# A nanobody against an excisionase-family DNA-binding domain

The binder covers one face of a long target helix, along with neighboring shorter helices and loops. This surface is rich in leucine, isoleucine and valine, with charged side chains scattered among them. It belongs to an excisionase-family DNA-binding domain-containing protein from Pseudonocardiaceae. All structures and binding effects described here are computed, not measured.

Target sequence: MTSAGAGPDRPAPVFYNVAEAADLLRLDQSTLYRHLRSGRFPAVKIGGRYVVPRVVLERLITDVLAVGTCLDIADWAERSGFAGGAA

Starting nanobody: EVQLVESGGGLVQPGGSLRLSCAASGFTSDFNPMAWFRQAPGKEREGVSGISSSGRFIYYADSVKGRFTISSDNAKNTVYLQMNSLRPEDTAVYYCARPGLSLSSSGRARLLDYWGKGTLVTVSS

Predicted complex (target, then binder):
């Protein structure tokens, strides 16, 4: 059995699935999925599945750092223009 | 399992420069944003600068914009904070961090604070 973090040699993905995104953000997977289903977290839905653009995750962490307290994810997504594209 | 070791602090005169380093180990993924915080005596810890894993997104506190530069060297797993034009109010213990998130059921996100021992920067004439 290999750990999920044992093989970082693969190219960085453009998109993460829900489990990957939750792990990278150190979030509970069910919590992230709930927000994705409700439309409050930026994502792209392909078929029946959600994927989260890498750029969304990168921007979110730096923006939360800049706020210094907490932010509402839905408000942030709106301000950022749903940065699921490089917007 | 992630370890962050800060170095490069010291005593410097106003107007001087210092470069802080944060050596990172124990990373298991290619997604490693990094941040610097500082805490002056008697004050709360504050965010100073942050850099996304790719380096594409960078944050500076207003008090340090134009004077401090954050950068990374992924080959060395090291993040730097170049501090120029230092002022007495920059005196603080500087901490490196790898930020994560806490996301509530109501959709509120905040950073999970994670910091080590820090490195002292003293700016005094």
């Amino acid at each position: 059995m290999t750990s999920a973090g044992a093989g970082p040699d693969r190219p960085a993905p453009v998109f993460y699935n829900v489990a990957e995104a939750a792990d990278l953000l150190r979030l509970d997977q069910s919590t992230l999925y709930r927000h994705l289903r409700s439309g409050r977290f930026p994502a792209v839905k392909i078929g029946g599945r959600y994927v989260v653009p890498r750029v969304v995750l990168e921007r979110l962490i730096t923006d939360v750092l800049a706020v210094g307290t907490c932010l509402d994810i839905a408000d942030w997504a709106e301000r950022s223009g749903f940065a699921g594209g490089a917007a | 399992e992630v370890q962050l070791v800060e170095s490069g602090g010291g005593l410097v005169q106003p107007g001087g420069s210092l470069r802080l380093s944060c050596a990172a180990s124990g990373f298991t993924s290619d997604f490693n944003p990094m941040a610097w915080f500082r805490q002056a005596p008697g004050k709360e810890r504050e965010g100073v600068s942050g850099i996304s894993s790719s380096g594409r997104f960078i944050y500076y506190a207003d008090s340090v914009k134009g004077r401090f530069t954050i950068s990374s060297d992924n080959a060395k797993n090291t993040v730097y904070l170049q501090m120029n034009s230092l002022r007495p109010e920059d005196t603080a213990v500087y901490y490196c961090a790898r930020p994560g998130l806490s996301l509530s059921s109501s959709g509120r996100a905040r950073l999970l604070d994670y910091w080590g021992k820090g490195t002292l920067v003293t700016v005094s004439s």

Residues are numbered sequentially along each chain, not by an antibody scheme. Every replacement is in the binder, and each round is compared with the working design, the best so far.

## CDR3 and the target's loops

Binder S102 grazes target L27, R108 grazes target C70 and L71, and A109 packs on target I73 while hydrogen-bonding, backbone to backbone, with L71. What do S102R, R108Y and A109V do together?

The variant scores above the start and becomes the working design. R102 finds no steady partner, Y108 lies against target D72, and V109 keeps the backbone bond while adding packing on target L71. Extra nonpolar contact may help, but no single replacement can take the credit.

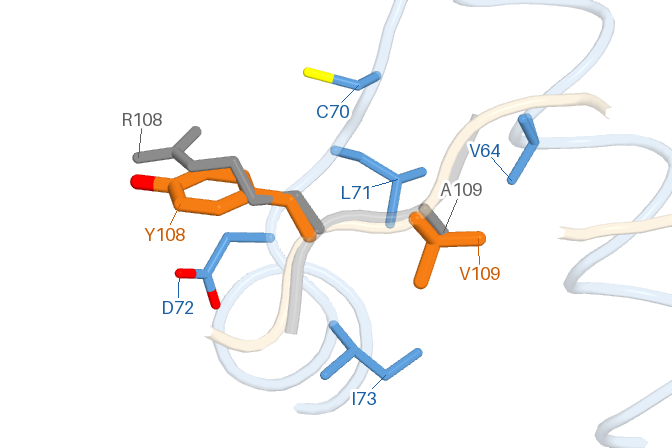
A109V and R108Y beside target V64, C70, L71, D72 and I73, with old side chains gray, new ones orange and target residues blue. Dashes in these pictures mark polar contacts in a single prediction; only those that persist from model to model count as bonds in the text.

V109 now rests on target L71 and I73, while binder D113 only brushes target R26. How does V109A with D113S fare?

The pair is predicted to be tolerated, with no clear gain, and is not kept. Alanine gives up the L71 packing but retains the backbone bond, and serine has no steady contact. Either both effects are small or they cancel.

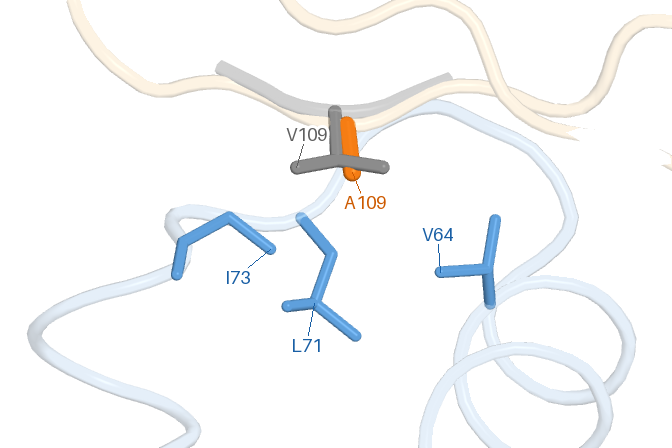
V109A beside target V64, L71 and I73.

Binder P99 sits against target I61, and Y108 against target D72. What follows from P99L and Y108R?

This combination is predicted to bind more tightly and is carried forward. L99 still meets I61, and the restored R108 only skims target C70 and L71. Elsewhere, binder R102 gains target R26 and binder L111 gains target I61. Exchanging a rigid proline for leucine may let the loop settle, though the two replacements are not separated.

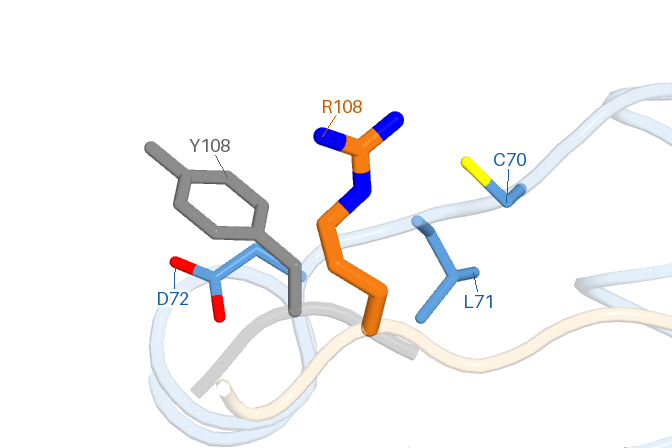
Y108R beside target C70, L71 and D72.

In this design D113 has no steady target contact. Does D113I matter?

It is predicted to be advantageous and joins the working design. I113 makes no steady contact either, and binder F31 loses its packing on target I61, so the contacts do not explain the gain. Since serine here brought none when paired with V109A, removing the charge may not be the whole story.

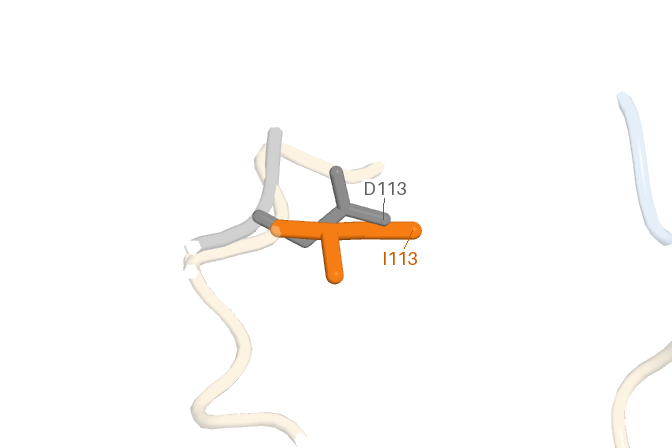
D113I, with no target residue close enough to be drawn.

## CDR2 on the long helix, CDR3 around H35

Binder Y59 covers target L65 and A66 at the end of the long helix. What happens with Y59P?

The variant scores far below the working design and is dropped. Proline has no steady target contact, and binder F57 loses target R59, although binder F31 picks up target Y16 and I61. The likely costs are an uncovered nonpolar patch and a binder strand deprived of a backbone NH.

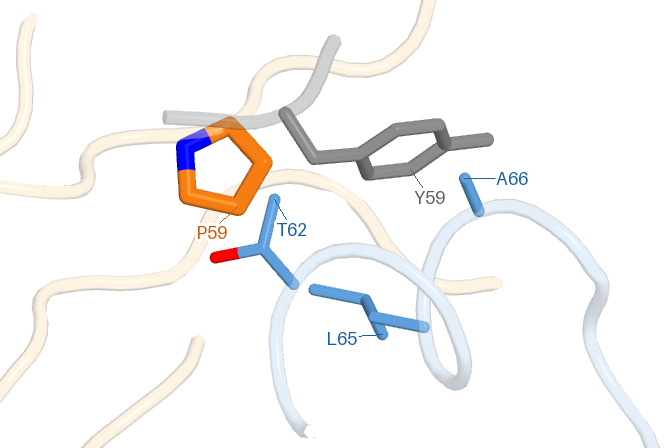
Y59P beside target T62, L65 and A66.

Binder S105 takes part in a backbone hydrogen bond with target H35. What does S105N change?

The two designs score about level, so serine stays. Asparagine preserves the bond and adds contact with target T31, which apparently contributes little.

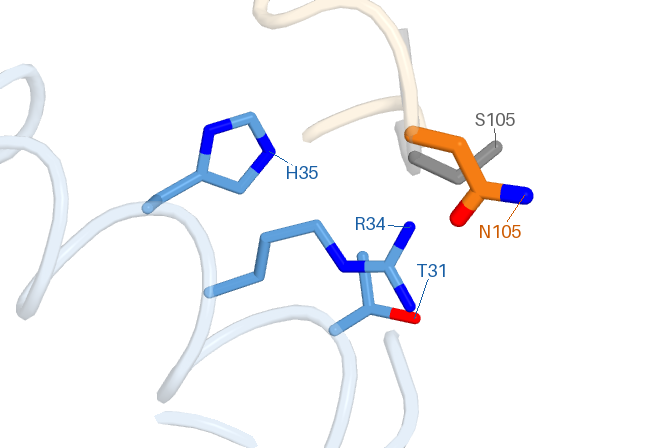
S105N beside target T31, R34 and H35.

Binder L103 nestles among target L25, L27, H35, F41 and I73, with a backbone bond to L25, and Y59 still covers target L65 and A66. How do Y59F and L103F fare together?

They are predicted to be highly damaging and are discarded. Both phenylalanines keep their predecessors' partners, and only binder R102's contact with target R26 disappears, so the contacts hardly explain the drop. A ring may crowd the leucine's pocket, or the tyrosine hydroxyl may matter; this round cannot say which.

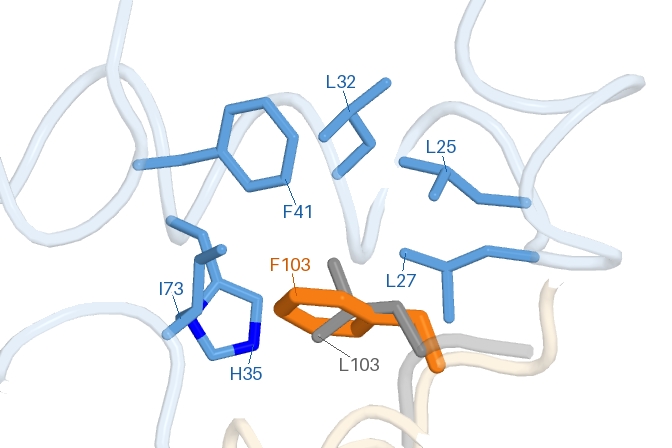
L103F among target L25, L27, L32, H35, F41 and I73.

What if Y59N alone replaces the ring lying on target L65 and A66?

The variant is predicted to bind much more weakly, and tyrosine remains. Asparagine hydrogen-bonds to the backbone of target T62 but leaves L65 and A66, and binder R102 again loses target R26. As with proline, the result suggests that this patch needs broad cover, for which a hydrogen bond is a poor substitute.

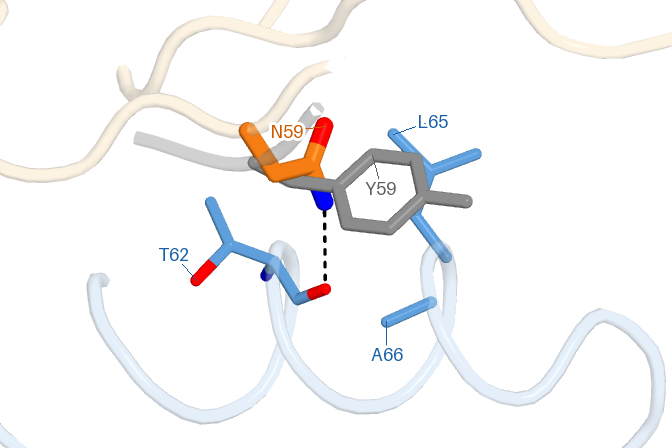
Y59N beside target T62, L65 and A66.

Binder F57 lies across target V55, E58, R59 and T62. V109 now packs on target L60, V64, L71 and I73, with its backbone bond to L71 intact. What comes of F57P with V109A?

The pair scores far below the working design and is set aside. Proline loses steady contact, and alanine keeps only L60 and the backbone bond. Binder S54 loses its hydrogen bonds to target E58, and binder D30 its backbone bond to target R54. A new salt bridge from binder R56 to E58 and extra F31 packing do not compensate. Proline is the likelier culprit, since V109A was tolerated earlier, but valine had fewer partners to lose then.

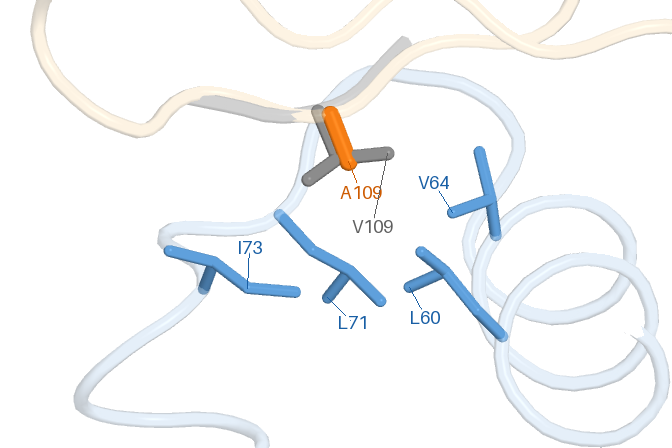
V109A beside target L60, V64, L71 and I73.

Returning to S105 and its backbone bond with target H35, what does S105T do?

It is predicted to be tolerated without clear benefit and is not adopted. Like asparagine, threonine keeps the bond and reaches target T31. The position seems indifferent among these small polar side chains.

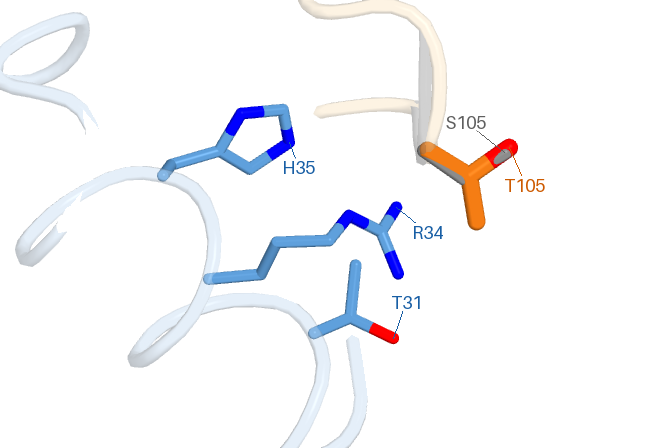
S105T beside target T31, R34 and H35.

## The central hydrophobic face and its rim

Binder T28 just brushes target G5, while L111 rests on target I61, V64 and L65. What is the effect of T28G and L111V?

Together they are predicted to be severely damaging, and neither is kept. Glycine has no steady contact, and valine reaches only V64. The shorter side chain probably leaves a gap against the helix, although glycine could also loosen CDR1.

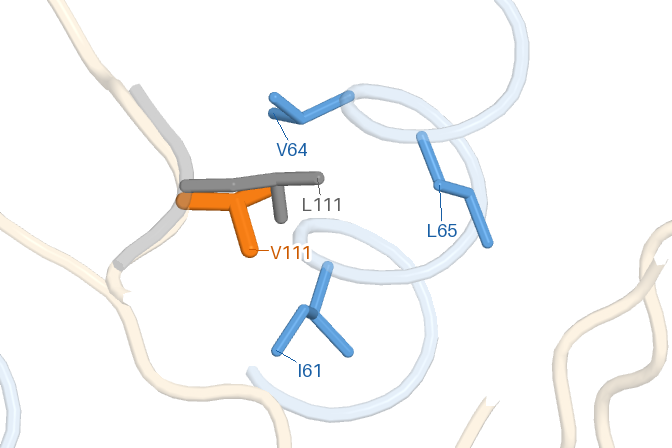
L111V beside target I61, V64 and L65.

Binder G107 makes a backbone-to-backbone bond with target I73, and R108 skims target C70, L71 and D72. How do G107Y and R108F compare?

They score below the working design, which stands. Y107 keeps the bond and packs on target H35, R40 and I73, while F108 packs on C70, L71 and D72. Binder F31 regains target I61, but S105 loses its bond to H35 and V109 loses I73. The added bulk may displace a loop that already fits.

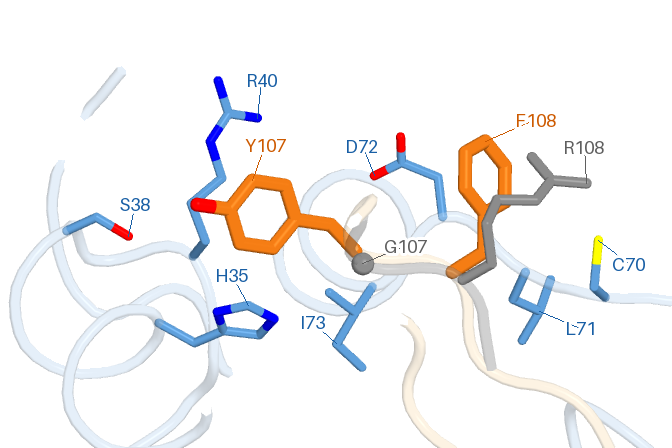
G107Y and R108F beside target H35, S38, R40, C70, L71, D72 and I73.

Binder L103 fills the pocket of target L25, L27, H35, F41 and I73, and L112 leans on target R26. What happens with L103S and L112I?

The variant scores far lower and is rejected. It cannot be placed on the target with confidence, so no new contacts can be read. A small polar serine would plausibly leave the pocket empty, but isoleucine's share is unknown.

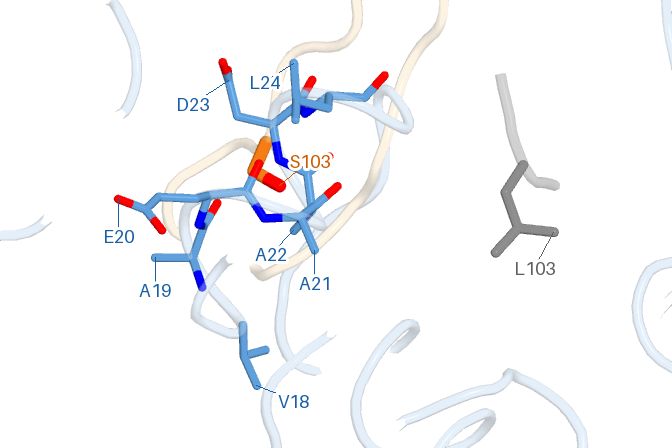
L103S, with the variant laid onto the earlier design's pose and target residues V18 through L24 drawn.

Binder F31 packs on target L24, L57 and E58. What does F31V do?

It is predicted to bind far more weakly, so phenylalanine stays. Valine keeps L24 and touches target Y16, R54 and I61, but loses L57 and E58. Binder S53, L99 and L101 gain contacts, while L111 loses target I61. The ring probably fills a space that valine cannot, however its neighbors adjust.

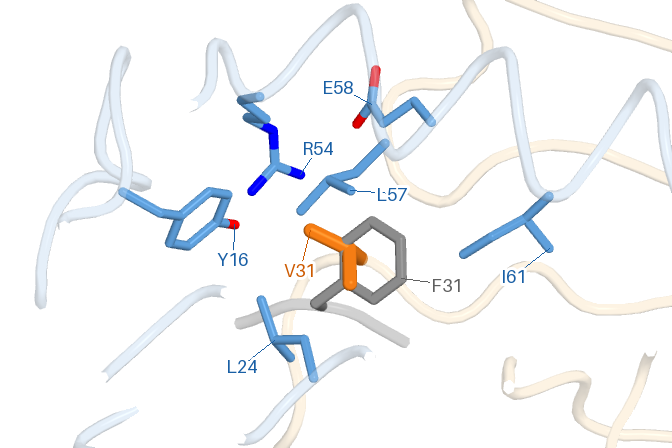
F31V among target Y16, L24, R54, L57, E58 and I61.

Binder F57 spans target V55, E58, R59 and T62, and Y59 continues onto L65 and A66. What results from F57I with Y59I?

The pair is predicted to be very damaging and is not retained. No reliable binding arrangement emerges. Hydrophobicity alone appears insufficient: branched side chains may fit this helix less well than flat rings, though either replacement could be responsible.

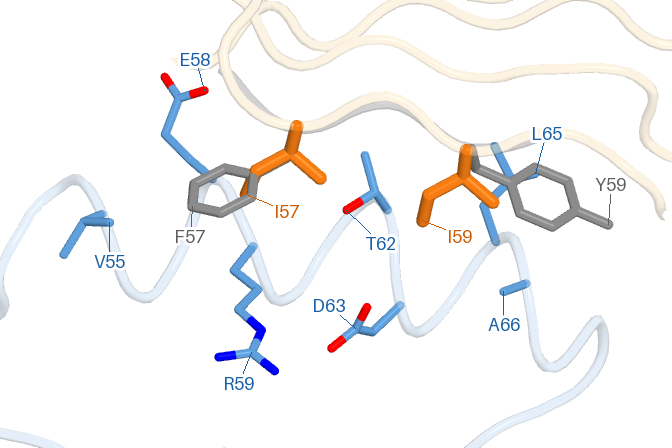
F57I and Y59I, laid onto the earlier design's pose, beside target V55, E58, R59, T62, D63, L65 and A66.

Binder S53 forms a backbone hydrogen bond with target E58. How does S53L fare?

It scores below the working design and is left out. Leucine loses that bond and only grazes target R54 and E58. Binder L99 gains target L65, but S104 loses its bond to target H35. A bulky nonpolar group probably suits this charged rim poorly.

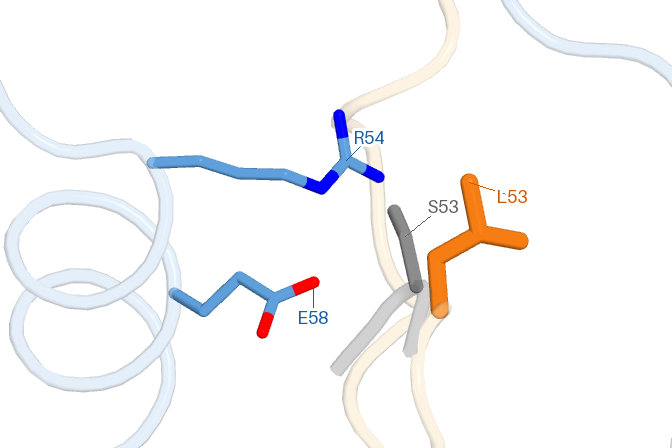
S53L beside target R54 and E58.

## What the target wants

The best design overall carries P99L, S102R, A109V and D113I. It scores far above the start, and its interface is predicted with confidence.

Final nanobody: EVQLVESGGGLVQPGGSLRLSCAASGFTSDFNPMAWFRQAPGKEREGVSGISSSGRFIYYADSVKGRFTISSDNAKNTVYLQMNSLRPEDTAVYYCARLGLRLSSSGRVRLLIYWGKGTLVTVSS

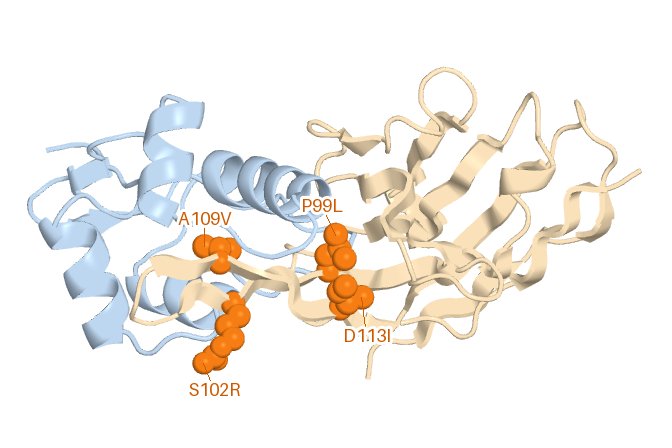
The final complex, with the target pale blue, the binder pale orange and side chains that differ from the start as orange spheres.

The predictions favor aromatic cover on the long helix: binder F31 against target L24 and L57, F57 across V55 to T62, and Y59 on L65 and A66. The evidence is most direct for F31 and Y59, each of which was replaced alone.

In CDR3 they favor aliphatic side chains, with binder L99, L101, V109 and L111 over target L60, I61, V64 and L65, and L103 in the pocket by target L27 and F41. Support for these comes from combined replacements or modelled contacts alone. Isoleucine is favored over aspartate at binder position 113, for reasons the contacts do not reveal.

At the rim, the modelled complex pairs binder D30 with target R54 and the CDR2 serines with target E58, and keeps backbone bonds to target L25, L71 and I73. Binder position 105 accepts serine, asparagine or threonine. The predictions argue against proline at binder positions 57 and 59, shrinking the main hydrophobic side chains, and adding bulk at binder positions 53, 103 or 107, even where a larger residue touches more of the target.